Designing a minibinder for a single-stranded DNA-binding protein

The target is a single-stranded DNA-binding protein from an Actinomycetota bacterium.

Target sequence: MADNTITLVGNLTRDPELRFTANGRAVASFGIAVGRRYQVNGEWQEQTSYFNVTAWGDLGENAAASLSKGTRIVVTGRLEQREYTTREGDKRTAIDVIADELGPSPRR

Starting binder sequence: DKFDEQYKEMEKLAKESGDKDLEGEMLNFGNQLVKYHVAKKEGSEDSKERAEVLESWLDSVYEKFMKILNQ

Predicted structure:
């Protein structure tokens, strides 16, 4: 089965939170805010989309050591979707970006 | 589940406030909560380890949410 790919450019919404599994694998979590500008009746508007990013291993440790809330980055990776049905029958989904590479965005 | 109750509380408070930071933390919590339930259902040793990490993140997010709310 082929893996998907995604590239996002945006700013961290929070400092990376680093954890280690019982087996000692590093994993870091943070959010990325991705902005989009468009016009409505000649006036510029902005829409922000938010994605969760998970970084495993050395990438996760390096992200936690070097990145902070507000840092502008480029993320490459893949999307994973998980879903869960509540006891009331409500379906909830989570979309996560599993990072392959993280880099500073020189545009800012 | 106690995290499910926390999430419902956060949804209500974030919507009532209109605060973008509260909404962001609520969305982060909801995302981690789905992953938590999936990991708990899988039941393998790897899934148990992931669930423990996710519990730690859920607790951290809830505490951060409440700090922002009480500012």

Every structure and binding outcome here is a computer prediction, and none has been measured.

What does Trp57Met do to the starting design? The binder's Trp57, in helix 3, lies against the target's Arg19, Val27, Ala28 and Ser29. Predicted affinity decreases sharply, and the mutant cannot be placed reliably on the target. A thin, flexible methionine probably cannot cover these strand residues as the broad ring does.

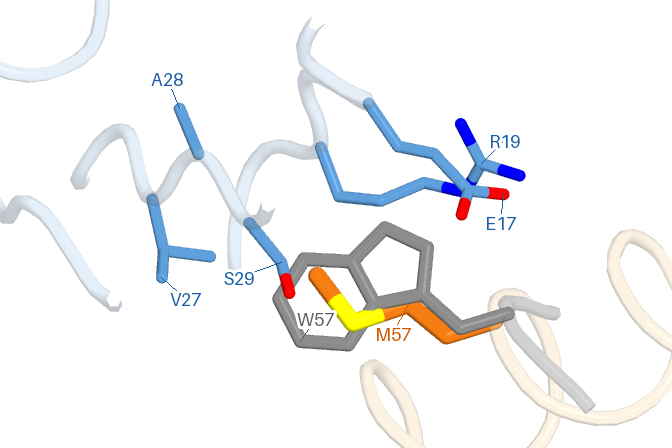
Trp57Met near target Arg19, Val27 and Ser29, with the old side chain in gray, the new one in orange and target residues in blue. Dashes in these pictures mark polar contacts in a single prediction; the text follows the consensus of the predictions, so the two can differ.

How does Lys35Phe fare? In helix 2, Lys35 forms a salt bridge with the target's Asp96. The mutant is a better predicted binder and becomes the working design. Phe35 rests on target Glu80, Arg82, Ala94, Ile95 and Asp96. Even charged residues offer nonpolar stems, and covering them seems to be worth more than the salt bridge.

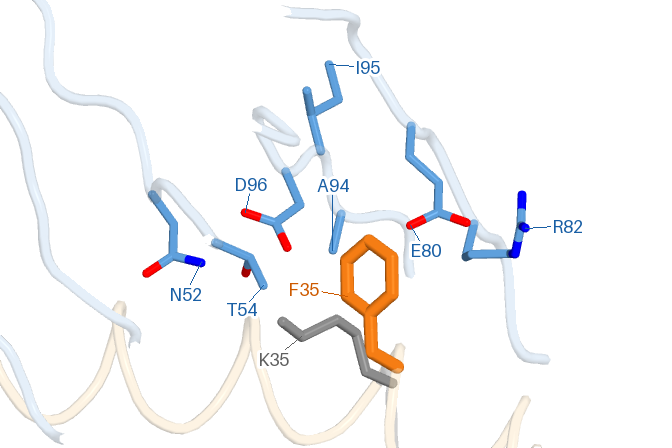
Lys35Phe with target Glu80, Arg82, Ala94 and Asp96.

What happens with Asn28Phe? Asn28, also in helix 2, only grazes target Arg14 and Asn52 in the working design. Predicted affinity increases, and the mutation is kept. The ring meets target Arg14, Phe30, Gly31 and Asn52, while binder Glu25 gains a salt bridge to Arg14. Phenylalanine likely fills the room left open over the target's glycine.

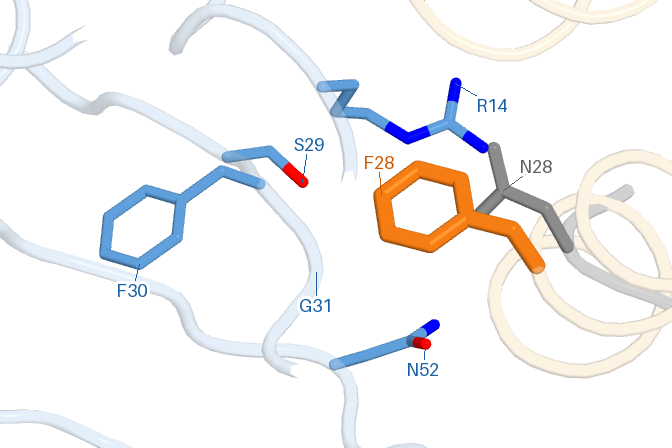
Asn28Phe with target Arg14, Phe30, Gly31 and Asn52.

Does Asp1Ser/Lys12Ala make a difference? Asp1, at the binder's tip, brushes target Arg87, and Lys12 in helix 1 has no lasting contact. The pair comes out ahead in the prediction and joins the working design. Neither new residue holds a contact with the target, so the interface does not explain the gain.

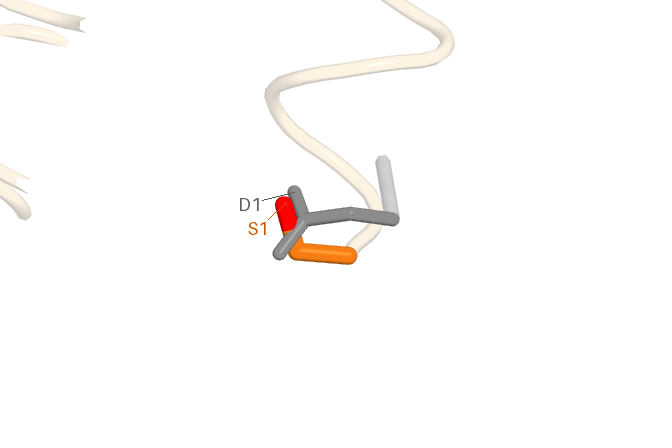
Asp1Ser, with no target residue near enough to draw.

What follows from Gln32Asn/Arg50Tyr? Gln32 in helix 2 hydrogen-bonds to target Ser29, and Arg50 in helix 3 just reaches target Trp56 and Glu80. Predicted affinity is essentially unchanged, so neither mutation is adopted here. Asn32 bonds to target Asn52 instead, and Tyr50 leans on Trp56. These may be even trades, or their effects may cancel.

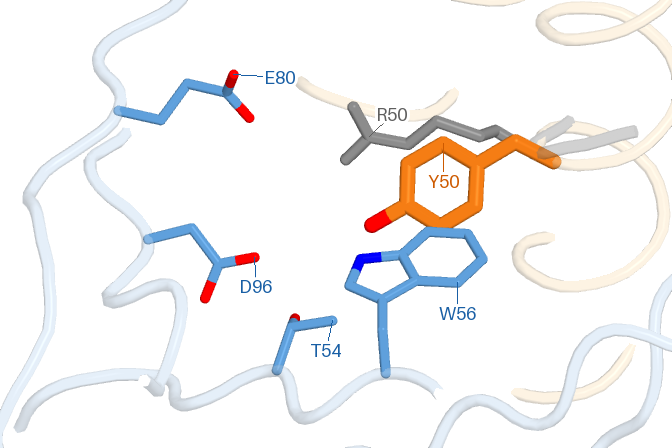
Arg50Tyr with target Trp56 and Glu80.

What about Trp57Ile? Besides covering target Arg19, Val27, Ala28 and Ser29, the tryptophan now hydrogen-bonds to the backbone of target Glu17. The mutant is strongly disfavored by the calculation and is dropped. Ile57 touches only Glu17 and Arg19 and has no side-chain hydrogen-bond donor. In this design, lost reach and the lost bond plausibly account for the decline.

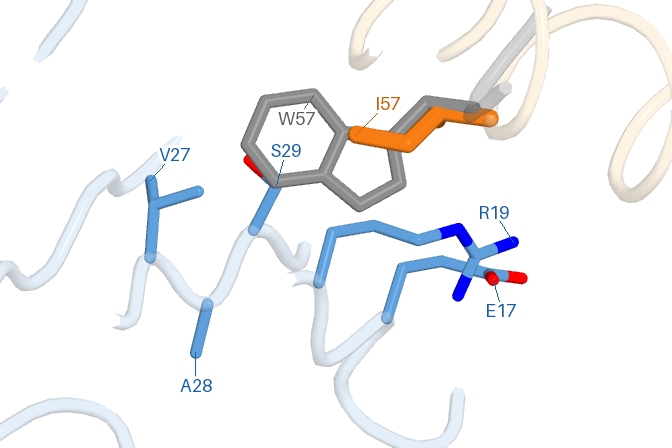
Trp57Ile with target Glu17, Arg19, Val27, Ala28 and Ser29.

Where does Glu25Gln/Val34Leu/Glu49His/Lys64Asp land? Glu25 pairs with target Arg14, and Lys64 sits near that same positive charge. Val34 nestles among target Arg82, Glu83, Tyr84, Arg92, Thr93 and Ala94, while Glu49 touches target Thr21 and Ala22 and hydrogen-bonds to Asn23. The variant falls far behind in the prediction and is discarded. Gln25 still bonds to Arg14, and Asp64 gains a salt bridge there but approaches the negative target Glu17. Leu34 loses Glu83, His49 loses Thr21 and the Asn23 bond, and binder helix 1 loses its links to target Arg92 and Glu88. Crowding by leucine is one possible cause, though no mutation can be singled out.

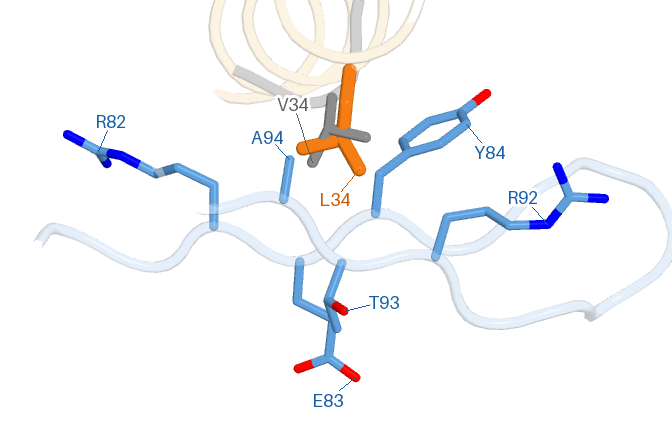
Val34Leu with target Arg82, Tyr84, Arg92 and Ala94.

How does Phe35Leu compare with the working design? The ring spans target Glu80, Arg82, Ala94, Ile95 and Asp96. The mutant is a poorer predicted binder, so phenylalanine stays. Leu35 retains only Arg82 and Asp96, suggesting that a flat ring covers this patch more fully than a branched chain.

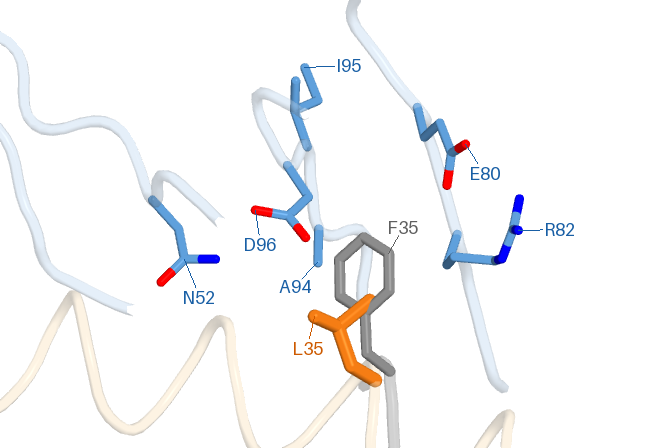
Phe35Leu with target Glu80, Arg82, Ala94 and Asp96.

What is the effect of Gly30Ala? The backbone of Gly30, in helix 2, hydrogen-bonds to target Arg92. Predicted affinity decreases, and glycine is retained. That bond disappears, as does one from binder Tyr7 to Arg92. The added methyl group may displace the arginine.

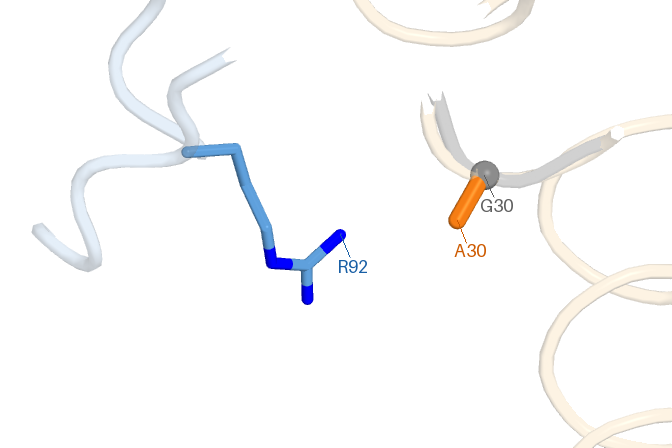
Gly30Ala with target Arg92.

What comes of Lys41Glu? Lys41, in helix 2, has no persistent target contact. The calculation disfavors the mutation, and it is set aside. Glu41 makes no lasting contact either, but the salt bridge between binder Lys8 and target Glu88 is lost. The charge reversal may act indirectly, though the contacts do not show how.

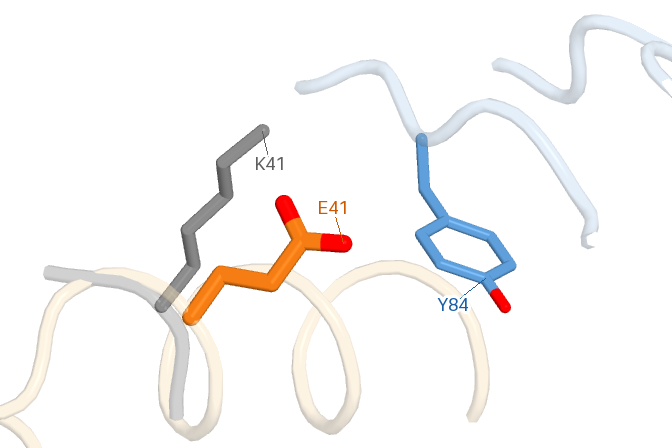
Lys41Glu with target Tyr84.

How does Gly24Phe/Met26Lys/His37Glu/Arg50Tyr turn out? In helix 2, Gly24 skims target Arg14, Met26 has no regular partner and His37 rests on target Tyr84. Arg50 lightly touches target Trp56 and Glu80. Predicted affinity increases, and all four mutations enter the working design. Phe24 reaches target Thr13 and Ala33, Lys26 stays free, Glu37 still meets Tyr84, and Tyr50 lies on Trp56. Binder Asp4 gains bonds to target Tyr84 and Arg92, while Tyr7 and Gly30 lose theirs to Arg92. The extra aromatic packing may help, but credit belongs to the set, especially as Tyr50 brought no net gain alongside Asn32.

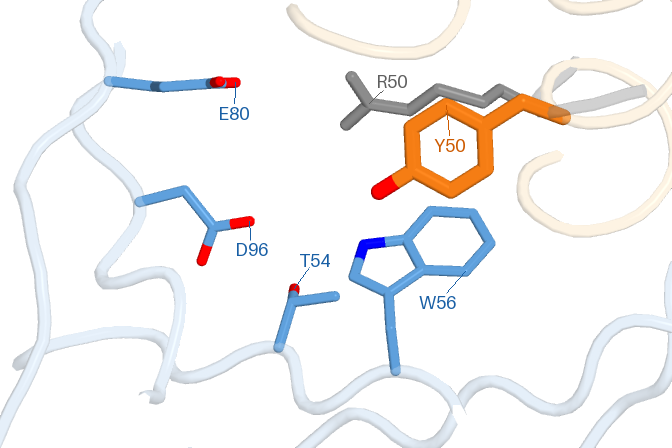
Arg50Tyr with target Thr54, Trp56, Glu80 and Asp96.

What does Phe24Asp/Glu49His/Val53His/Val61Asn bring? Phe24 covers target Thr13 and Ala33. In helix 3, Glu49 meets target Ala22 and Asn23, Val53 sits on target Arg19, Thr21 and Val27, and Val61 grazes target Arg14. This is a much poorer predicted binder and is not kept. No dependable binding arrangement emerges. Replacing several nonpolar side chains with polar ones could undermine both the interface and the binder's fold.

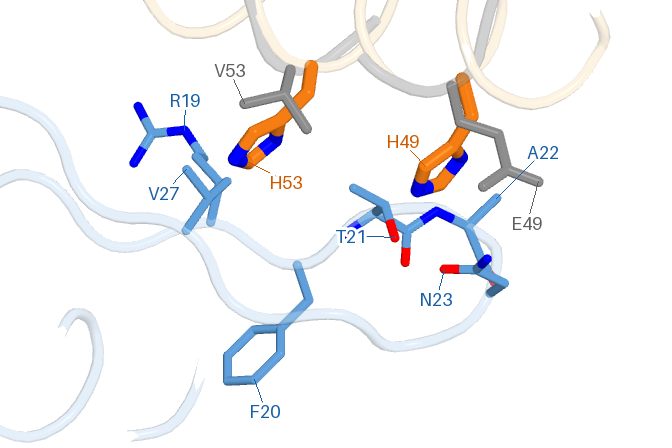
Val53His and Glu49His, overlaid on the earlier design's pose, with target Arg19, Thr21, Asn23 and Val27.

What happens with Val34Ser? The valine is surrounded by target Arg82, Glu83, Tyr84, Arg92 and Ala94. Predicted affinity decreases steeply, so Val34 remains. Ser34 touches only Tyr84, and a new salt bridge from binder Glu42 to target Arg82 does not compensate. The small polar side chain probably leaves the hollow underfilled.

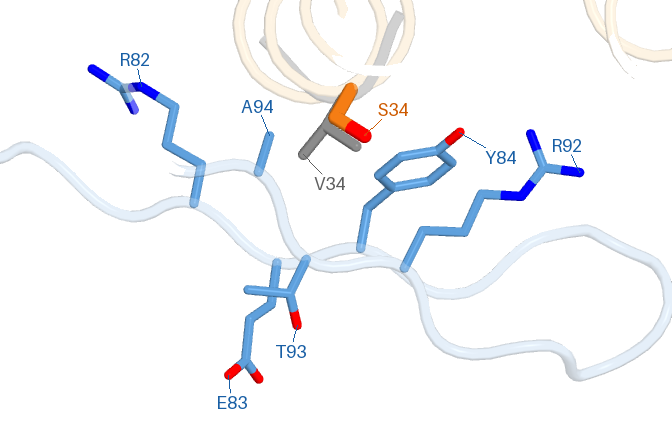
Val34Ser with target Arg82, Glu83, Tyr84, Arg92 and Ala94.

How does Gln32Asn/Phe35Tyr perform? Gln32 bonds to target Ser29, and Phe35 lies over target Glu80, Arg82, Ala94 and Asp96. The pair comes out about level in the prediction, and the working design stands. Asn32 only brushes target Ser29 and Asn52, while Tyr35 keeps most of the ring's packing and hydrogen-bonds to the Glu80 backbone. Either ring appears acceptable, although one mutation could be masking the other.

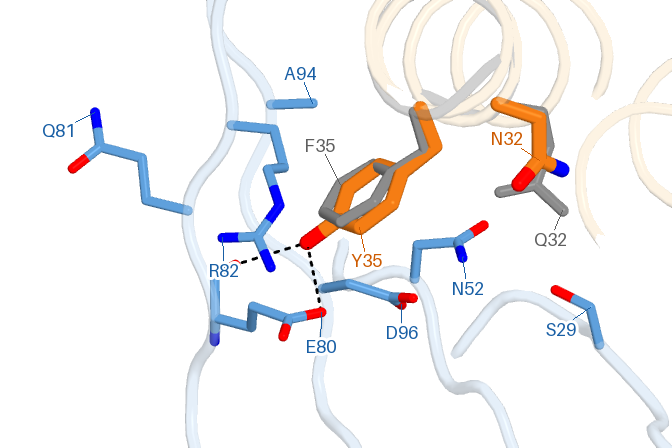
Phe35Tyr and Gln32Asn with target Ser29, Asn52, Glu80, Arg82 and Asp96.

What about Val53Leu? Val53 is set against target Arg19, Thr21 and Val27. The calculation heavily disfavors the mutant, and valine is kept. Leu53 touches the same residues, but binder Trp57 loses its bond to the target's Glu17 backbone and Phe35 slips off target Glu80. The longer side chain may nudge the binder out of its fit.

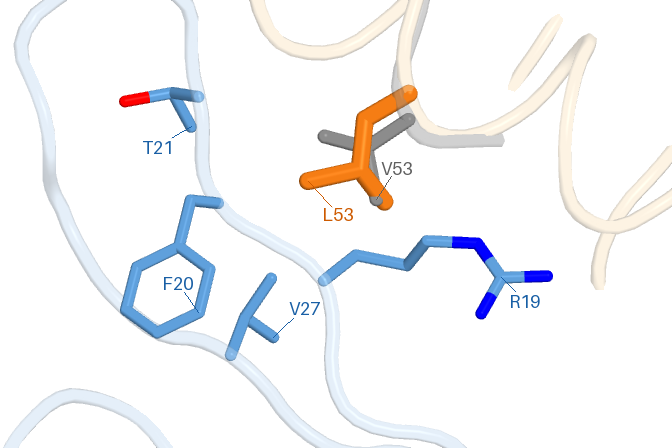
Val53Leu with target Arg19, Thr21 and Val27.

Where does Gln32His/Phe35Leu/Glu37His/Trp57Ile leave the design? Gln32 bonds to target Ser29, Phe35 covers the patch around target Ala94, Glu37 meets target Tyr84, and Trp57 stretches from target Glu17 to Ser29. Predicted affinity holds roughly steady, and the set is not adopted. The histidines preserve the Ser29 and Tyr84 contacts, while Leu35 and Ile57 again cover less than the rings did. Binder Phe28 gains target Glu17 and Tyr50, and binder Ser56 gains a backbone hydrogen bond with target Arg19. Such adjustments may offset two mutations that were each costly alone, so their penalties seem to depend on the surrounding sequence.

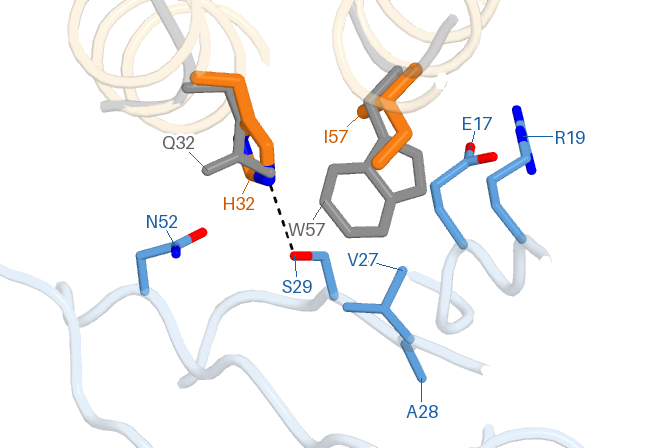
Trp57Ile and Gln32His with target Glu17, Arg19, Val27, Ser29 and Asn52.

What results from Tyr7Met/Glu49Thr/Ser56Tyr/Ser60His? Tyr7 rests on target Arg92, and along helix 3, Glu49, Ser56 and Ser60 hydrogen-bond to target Asn23, Arg19 and Glu17, respectively. The variant comes out far behind in the prediction and is dropped. Its position on the target is uncertain. Bulky rings in place of the serines may obstruct close approach, but the other mutations could also contribute.

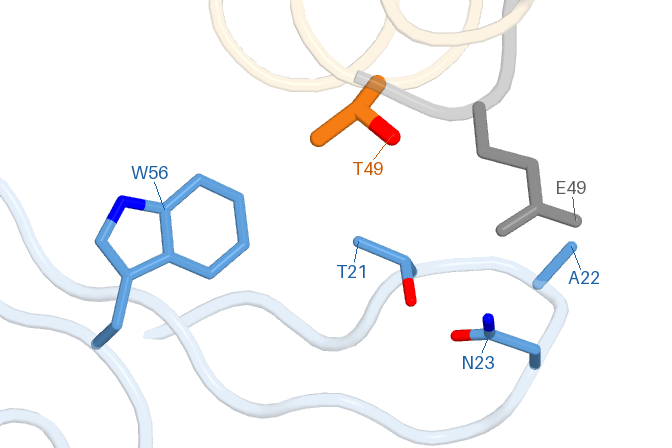
Glu49Thr, overlaid on the earlier design's pose, with target Thr21, Ala22 and Asn23.

The best design overall carries Asp1Ser/Lys12Ala/Gly24Phe/Met26Lys/Asn28Phe/Lys35Phe/His37Glu/Arg50Tyr. It is a far better predicted binder than the starting design, and its interface is modelled with confidence.

Final binder sequence: SKFDEQYKEMEALAKESGDKDLEFEKLFFGNQLVFYEVAKKEGSEDSKEYAEVLESWLDSVYEKFMKILNQ

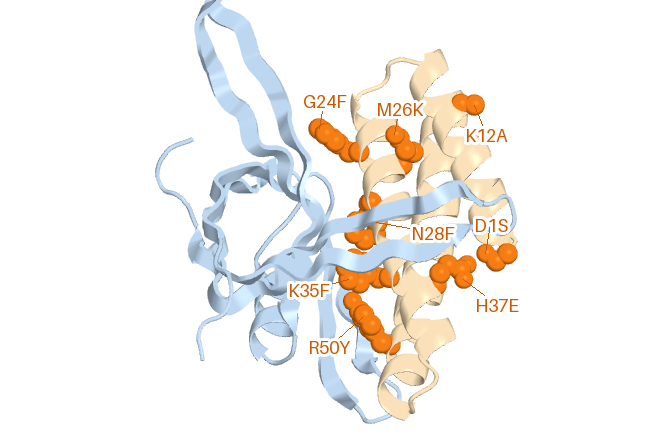
The final complex, with the target in pale blue, the binder in pale orange and side chains that differ from the start as orange spheres.

Against this target, the predictions favor broad rings and compact valines presented to the strands by binder helices 2 and 3. They favor phenylalanine at 28, by target Arg14 and Phe30, and phenylalanine or perhaps tyrosine at 35, over target Arg82 and Asp96. Tryptophan is preferred at 57, across target Arg19 and Val27. Valine suits both 34, in the hollow by target Tyr84 and Ala94, and 53, against target Thr21. Phe24 and Tyr50 extend the packing, though their support comes only from combined mutations.

Around these positions, the favored design keeps Gly30, Lys41 and the polar contacts of Glu25, Glu49, Ser56 and Ser60, while position 32 appears more forgiving. The predictions advise against serine at 34, leucine at 53, alanine at 30 and glutamate at 41, and against swapping the ring at 35 or 57 for an aliphatic side chain without other changes.